# Reshaping a nanobody against a Magasanikbacteria endonuclease

The surface this nanobody covered lay mostly toward the C-terminal end of an endonuclease from Candidatus Magasanikbacteria, or possibly one domain of it. It took in two helices, a short strand and neighbouring loops, with hydrophobic side chains set among charged ones.

Target sequence: MRGYLYLIRSYNCKRPYLGSCFDVEKRIKEHNCGKNKSTKGKGPWLLDKCWVFDDIVKARKAEYTIKKMKIKLSAEFIEKLVERPE

Starting nanobody: EVQLVESGGGLVQAGDSLRLSCTASGRIPSNYVMAWFRQAPGKEREFVSVIRLSSGSTDYADSVRGRFSISADSAKNTVYLQMNSLKPEDTAVYYCAVFEVTYNSSGNPDDLEAHWGQGTQVTVSS

Structure prediction before any mutation:
Amino acid sequence: MRGYLYLIRSYNCKRPYLGSCFDVEKRIKEHNCGKNKSTKGKGPWLLDKCWVFDDIVKARKAEYTIKKMKIKLSAEFIEKLVERPE
Amino acid sequence: EVQLVESGGGLVQAGDSLRLSCTASGRIPSNYVMAWFRQAPGKEREFVSVIRLSSGSTDYADSVRGRFSISADSAKNTVYLQMNSLKPEDTAVYYCAVFEVTYNSSGNPDDLEAHWGQGTQVTVSS
């Protein structure tokens, strides 16, 4: 029941895309096949980083909270928020 | 609720240095994440630098890496952004932010809340 938060980028689009899913590889293929309105036509999309969560509900909550900030997304910032400090 | 006040902005020339400060009026627990963001006219708010207060771990946007330095003084509830070798493209309103993160036993964020300052203008002329 693991979920993933993922950040993807395209050379054809300055804005990265943040999402959550059960299967990152499958979801990126869906983006590249034009199955998402926000990313359609702007590929090819490549994985920048992903983060594993206990379940999809936790990953979706993180996605929603970060998207509400309405900031330009960066893997460096997201990493500091979502990974426990050692 | 935490209230954040930024200061230190101003008008400077390219190549100059400037130090921004962000002081919290309420208690900031050591497990908080603090960051600087900036917003130029017509652009979205973008990440500049982040510090995790518990470890002192930092990171930077590529556009400022090597020129900017983030630090914290927990005794003063203050985070600083030292900005060196300023360029006209650094012109923006700079925002301080604090992020309250609660982690569950698996290490995932269980709760995440953001608090933003009002911003301080930095203008770099050529």
């Amino acid at each position: 029941m693991r979920g993933y938060l993922y950040l993807i980028r395209s050379y054809n689009c300055k804005r990265p895309y943040l999402g959550s899913c059960f299967d990152v590889e499958k979801r990126i293929k869906e983006h590249n096949c034009g199955k998402n309105k926000s990313t359609k036509g702007k590929g090819p999309w490549l994985l920048d980083k992903c983060w594993v969560f206990d379940d999809i509900v936790k990953a979706r909550k993180a996605e929603y909270t970060i998207k509400k900030m309405k900031i330009k997304l960066s893997a460096e910032f997201i990493e500091k928020l979502v990974e426990r400090p050692e | 609720e935490v209230q954040l006040v930024e200061s230190g902005g101003g008008l400077v020339q390219a190549g100059d240095s400037l130090r921004l400060s962000c002081t919290a009026s309420g208690r900031i627990p050591s497990n908080y994440v603090m960051a600087w963001f900036r917003q130029a006219p017509g652009k979205e708010r973008e990440f500049v630098s982040v510090i995790r207060l518990s470890s002192g771990s930092t990171d930077y946007a590529d556009s400022v890496r090597g020129r900017f330095s983030i630090s914290a003084d927990s005794a003063k509830n203050t985070v600083y952004l030292q900005m060196n070798s300023l360029k006209p493209e650094d012109t923006a309103v700079y925002y301080c932010a604090v992020f309250e993160v609660t982690y569950n036993s698996s290490g995932n964020p269980d709760d995440l809340e953001a608090h933003w300052g009002q911003g301080t203008q930095v203008t770099v002329s050529s």

All structures and outcomes here were computed rather than measured, with changes in binding judged by how a model rated each variant's interface. Numbering runs sequentially along each chain, without an antibody scheme. Each round altered the parent sequence, meaning the best design up to that point.

## 1. Position 50 in CDR2

The swap was V to E at position 50, where valine rested against the target's K80. The variant was a far poorer predicted binder, and the model could not place it with confidence. Although glutamate can pair with lysine, this site probably had too little room or water for a charge.

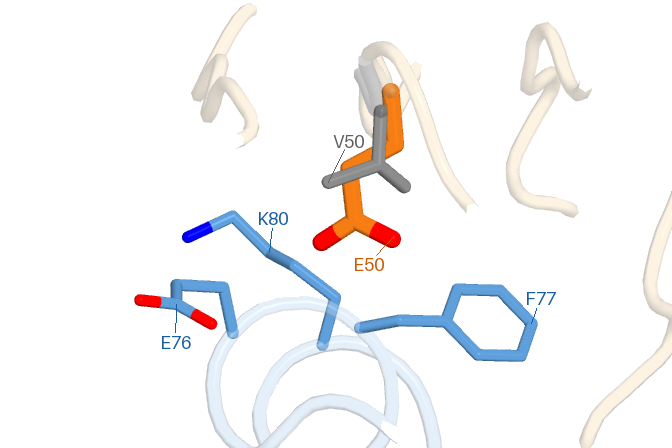
V to E at position 50, laid onto the parent's pose near target E76, F77 and K80, with the old side chain gray, the new one orange and target residues blue. The close-ups each come from a single predicted structure, whose polar contacts are dashed; the text counts only contacts that most of the models share.

## 2. Positions 52 and 109

This round combined R to D at position 52 with P to V at position 109. The arginine hydrogen-bonded to the backbone of target K80 and E83, while the proline lay against target F53 and V82. Together the swaps made a much poorer predicted binder.

Valine kept proline's partners, but aspartate touched only target P85. The lost hydrogen bonds were a plausible cause, though the two swaps could not be separated.

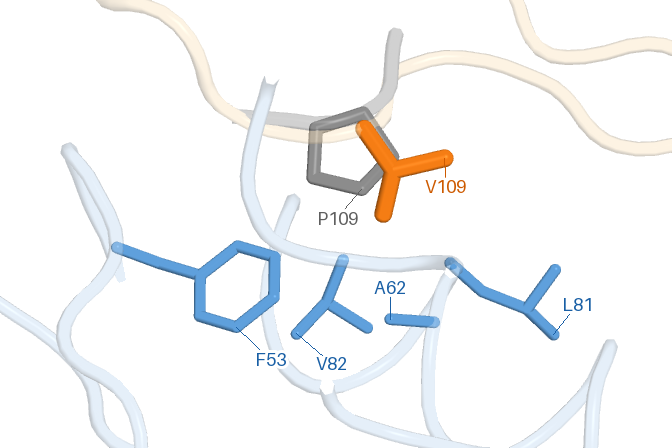
P to V at position 109, with target F53, A62, L81 and V82.

## 3. Positions 104 and 110 in CDR3

N to D at position 104 came with D to N at position 110. The asparagine hydrogen-bonded to target D54 and R84, and the aspartate formed a salt bridge with target K58. The result was an equally good predicted binder, near enough, and the parent sequence stayed.

The new D104 took over the bridge to K58 but sat near the like-charged D54, while N110 made little contact. Moving the charge seemingly balanced out.

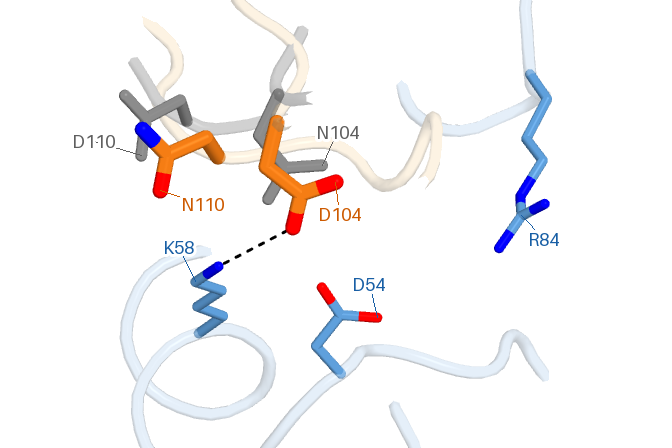
N to D at position 104 and D to N at position 110, with target D54, K58 and R84.

## 4. Position 52 in CDR2

The swap R to M at position 52 replaced the arginine bonded to the backbone of target K80 and E83. A far poorer predicted binder resulted. Methionine leaned on target F77 and K80, but its side chain cannot donate hydrogen bonds, which likely explained the drop.

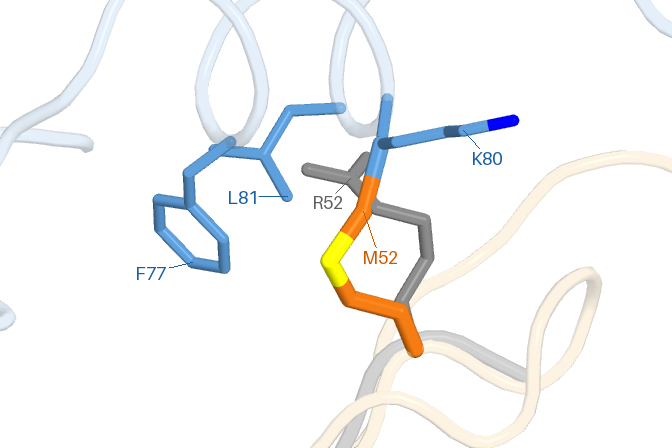
R to M at position 52, with the old binder laid onto the new pose near target F77, K80 and L81.

## 5. Position 112 in CDR3

Next came L to F at position 112, whose leucine touched target T65, M69 and L81. This variant was a better predicted binder and became the parent sequence. Phenylalanine kept those partners and also reached target A62 and I66, suggesting that the ring filled a hydrophobic hollow more completely.

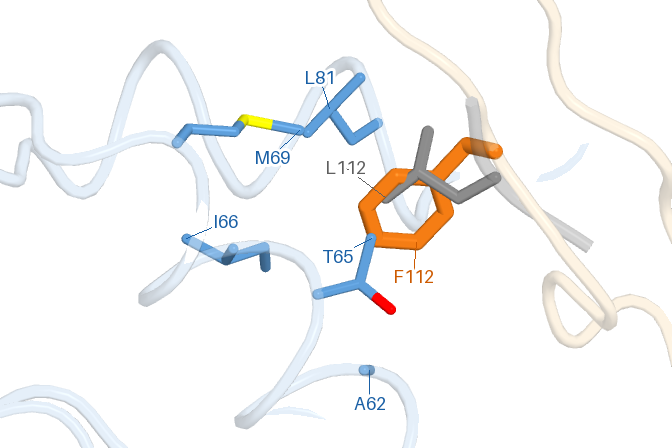
L to F at position 112, with target A62, T65, I66, M69 and L81.

## 6. Position 52 in CDR2

With R to K at position 52, another side chain faced the target K80 and E83 backbone that arginine had held. It was neither a better nor a poorer predicted binder, and arginine stayed.

Lysine preserved both backbone bonds and formed a salt bridge with E83. Alongside the aspartate and methionine variants, this pointed to a need for a long, positively charged hydrogen-bond donor.

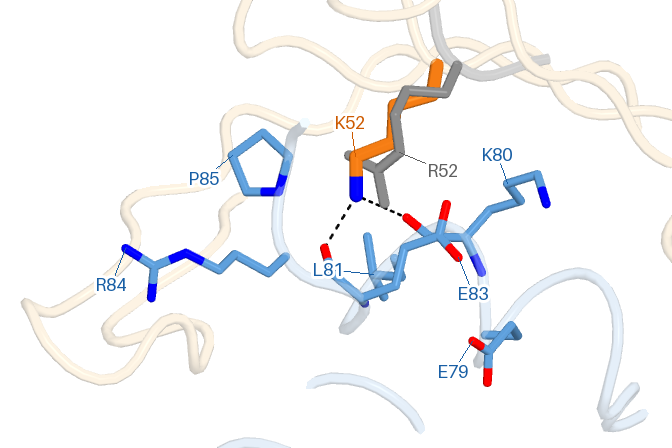
R to K at position 52, with target K80, L81, E83 and P85.

## 7. Position 35 in CDR1

A to E at position 35 changed a small residue lying against target F77. The design came out a much poorer predicted binder, with no reliable bound arrangement. A longer, charged side chain was probably hard to bury beside that aromatic ring.

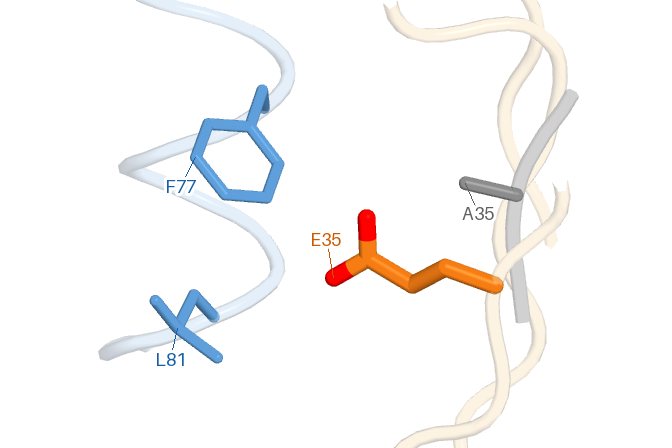
A to E at position 35, with target F77 and L81.

## 8. Position 103 in CDR3

The swap was Y to H at position 103, where tyrosine touched target P85 and hydrogen-bonded to the backbone of target L81. The variant was a comparable predicted binder and was not kept. Histidine still met P85 and bonded to the target's E83 backbone instead, so either polar ring appeared to serve.

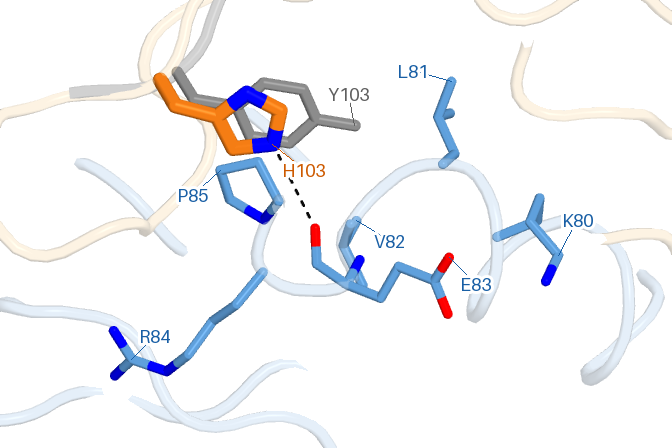
Y to H at position 103, with target L81, E83 and P85.

## 9. Positions 29 and 108

P to S at position 29, in CDR1, accompanied N to Y at position 108, in CDR3. The proline had no consistent target contact, while the asparagine bonded to the backbone of target V52 and D54 and touched F53. The pair gave a better predicted binder, and both entered the parent sequence.

Serine also made no steady contact, whereas tyrosine spread across target V52, F53, D54 and R84. That broad packing may have helped, but this round alone could not assign credit.

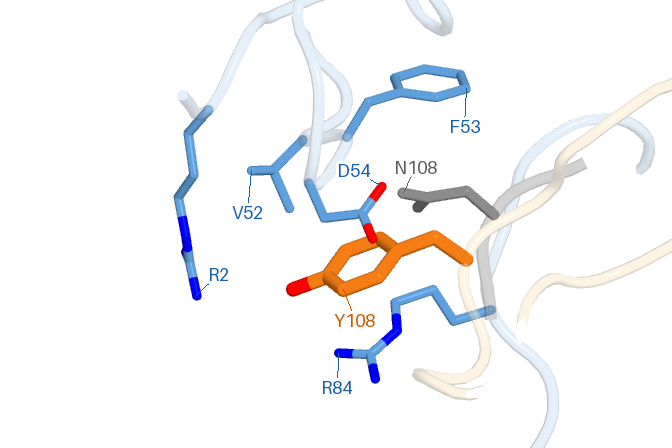
N to Y at position 108, with target V52, F53, D54 and R84.

## 10. Position 109 in CDR3

P to S at position 109 replaced the proline resting on target F53 and V82. This was a poorer predicted binder. Serine gained hydrogen bonds to the backbone of target L81 and V82 but lost F53. Proline's compact ring may have mattered both for packing and for holding the loop's shape.

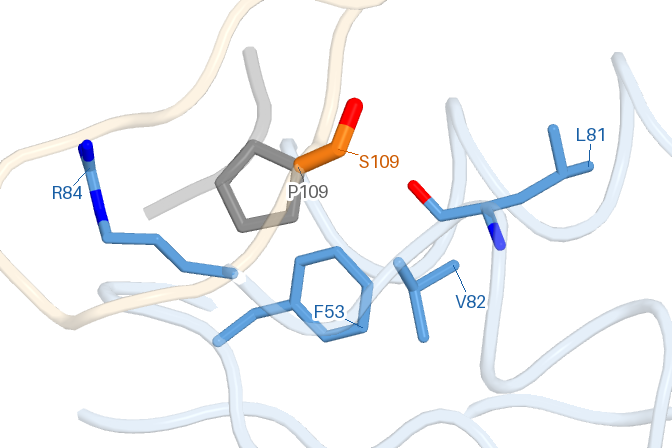
P to S at position 109, with target F53, L81 and V82.

## 11. Positions 59 and 101

The swaps were D to Y at position 59, in CDR2, and V to F at position 101, in CDR3. The aspartate lay against target E76, and the valine only grazed target L81. The combination was a far poorer predicted binder whose placement was uncertain. Either large ring might have crowded the interface, and neither could be blamed alone.

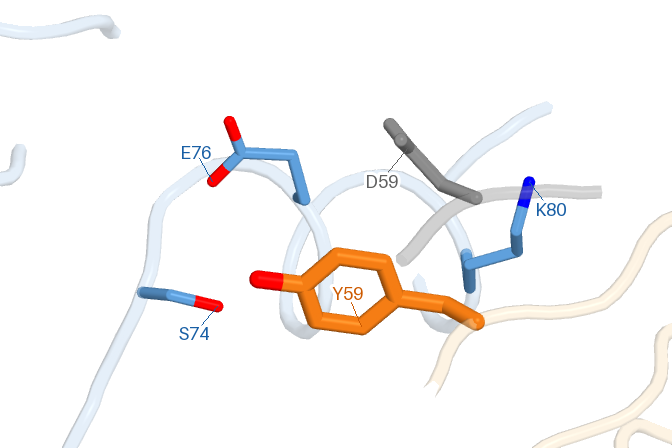
D to Y at position 59, with target S74, E76 and K80.

## 12. Position 99 in CDR3

F to I at position 99 altered a residue nestled against target M69, F77 and L81. Isoleucine yielded a better predicted binder and was carried forward.

It kept the same partners, while binder F37 gained contact with target M69, binder V50 with target F77, and binder R52 with the target's L81 backbone. The smaller side chain may have let its neighbours settle closer.

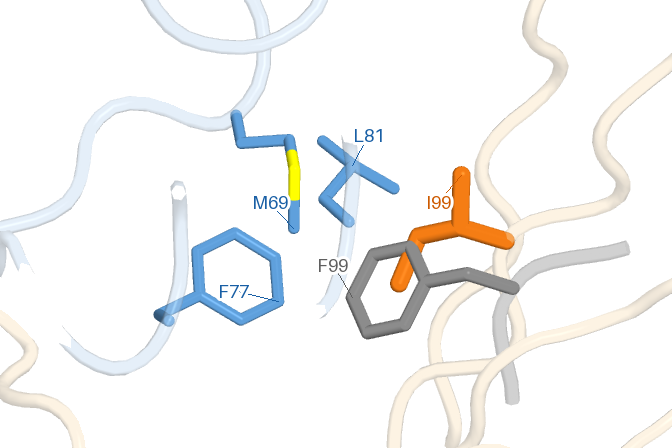
F to I at position 99, with target M69, F77 and L81.

## 13. Position 104 in CDR3

N to I at position 104 exchanged an asparagine that hydrogen-bonded to target D54. As a predicted binder the variant was about level with the parent sequence, which was retained. Isoleucine found no lasting contact, but binder S106 bonded to D54, perhaps covering the loss.

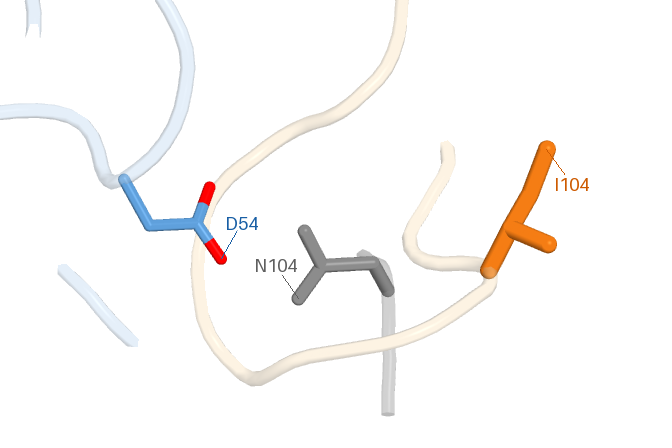
N to I at position 104, with target D54.

## 14. Position 109 in CDR3

In P to Y at position 109, the proline against target F53 and V82 gave way to an aromatic residue. Out came a poorer predicted binder.

Tyrosine kept both partners and added target A62, but contacts elsewhere slipped, including binder F37 on target M69. As with serine, losing proline's rigidity and compact fit may have been the cost.

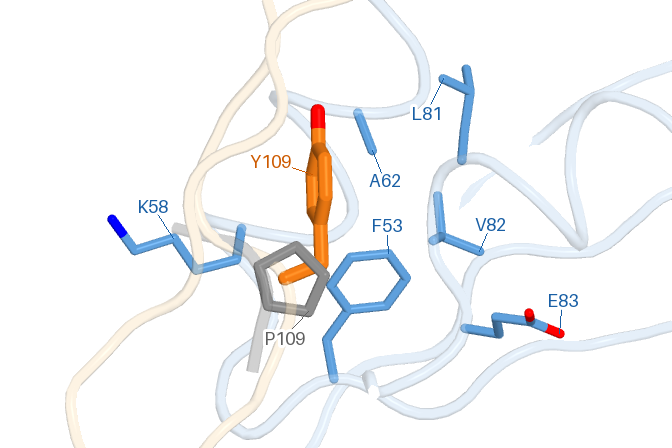
P to Y at position 109, with target F53, A62 and V82.

## 15. Position 104 in CDR3

N to D at position 104, this time alone, replaced the asparagine bonded to target D54. The variant proved a poorer predicted binder.

Aspartate sat near the negative D54 and paired with target K58, while binder D110 lost its own bridge to that lysine. Since isoleucine was tolerated, the extra negative charge was the likely problem. In round 3, removing the charge at 110 may have offset it.

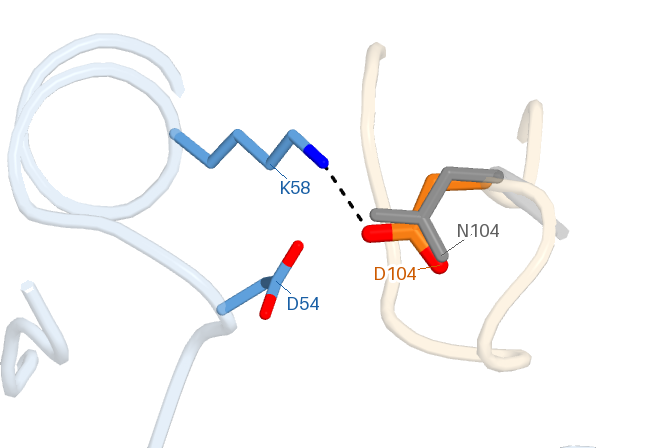
N to D at position 104, with target D54 and K58.

## 16. Position 112 in CDR3

The swap was F to V at position 112, where the ring by now touched target F53, K61, A62, T65, L81 and V82. Valine made for a poorer predicted binder. It reached only target T65 and M69. With phenylalanine ahead of both leucine and valine, this hollow seemed to reward bulk.

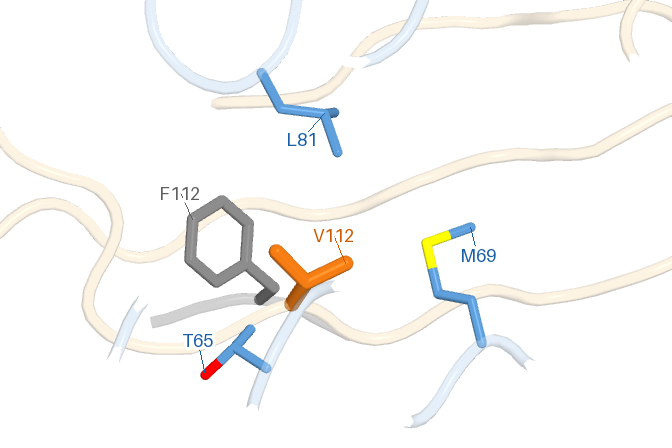
F to V at position 112, with the old binder laid onto the new pose near target T65, M69 and L81.

## 17. Position 108 in CDR3

Y to D at position 108 replaced the ring covering target V52, F53, D54 and R84. The design was a poorer predicted binder. Aspartate bridged to R84 and bonded to the D54 backbone, but also approached D54's negative charge. These polar contacts apparently could not replace the ring's packing.

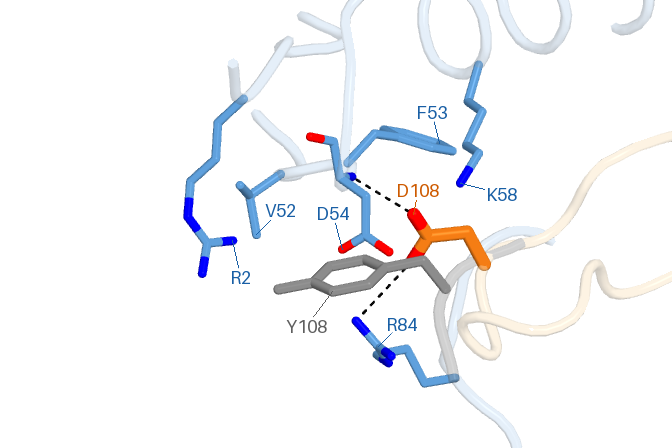
Y to D at position 108, with target V52, F53, D54 and R84.

## 18. Position 101 in CDR3

V to T at position 101 changed a residue that just brushed target L81. Threonine gave a poorer predicted binder.

Its hydroxyl could now bond to the L81 backbone, while binder R52 lost its bond there and binder F37 and V50 lost the contacts gained in round 12. The new bond may have shifted the fit, though the contacts offered no firm explanation.

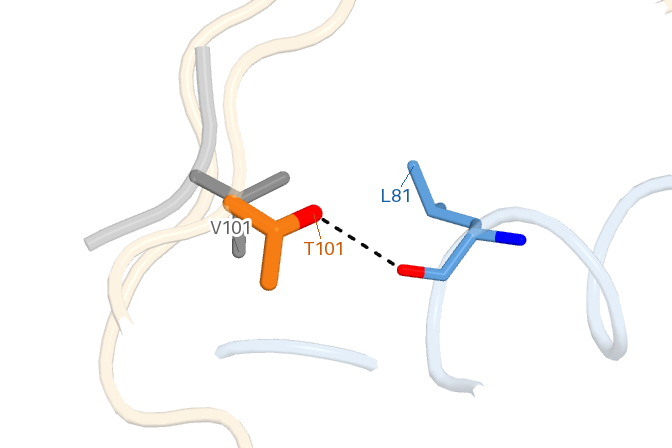
V to T at position 101, with target L81.

## 19. Position 108 in CDR3

Y to N at position 108 put the starting residue back in place of the tyrosine on target V52, F53, D54 and R84. It was a far poorer predicted binder.

Asparagine hydrogen-bonded to D54 and R84 but did not cover V52 or F53. Because binder S29 stayed, this isolated tyrosine's value and supported its role in round 9. Aspartate's salt bridge may explain why that swap cost less.

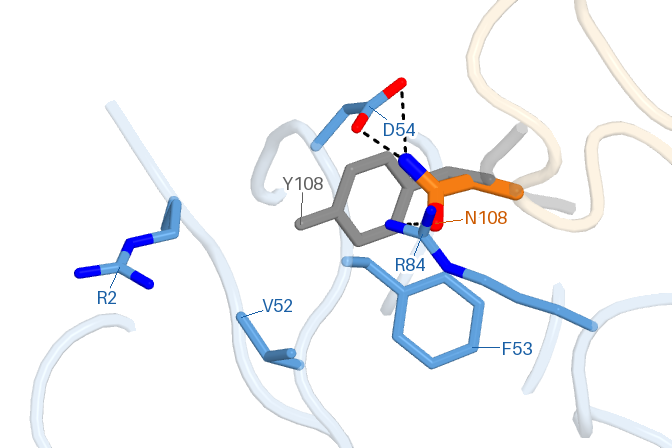
Y to N at position 108, with target V52, F53, D54 and R84.

## The resulting design

The best design came from round 12 and was a far better predicted binder than the start, with a confidently modelled interface. It carried L to F at position 112, P to S at position 29, N to Y at position 108 and F to I at position 99.

Final nanobody: EVQLVESGGGLVQAGDSLRLSCTASGRISSNYVMAWFRQAPGKEREFVSVIRLSSGSTDYADSVRGRFSISADSAKNTVYLQMNSLKPEDTAVYYCAVIEVTYNSSGYPDDFEAHWGQGTQVTVSS

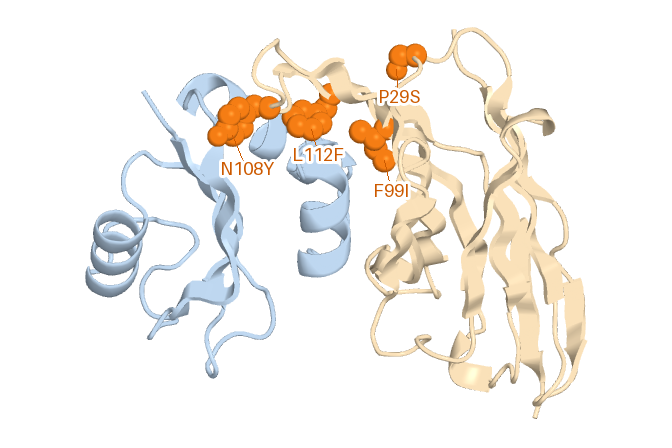
The whole final complex, with the target pale blue, the binder pale orange and side chains that differ from the start as orange spheres.

## What this target wants

The predictions favored well-fitted hydrophobic packing around target M69, F77 and L81. On the binder, that meant a large ring at 112, isoleucine over phenylalanine at 99, and small nonpolar residues at 35 and 50. Framework F37, F47 and W116 also contacted this face, but were never varied.

Near target F53, the predictions preferred tyrosine at binder position 108 and proline at 109. Binder position 52 called for arginine or lysine to reach the target backbone at K80 and E83. Position 103 accepted either polar ring tried, and 104 tolerated either neutral residue.

The model disfavored glutamate at binder positions 35 and 50, an extra negative charge near target D54, threonine at 101, and paired aromatics at 59 and 101. At 108 and 109, new hydrogen bonds did not make up for lost packing in the predictions.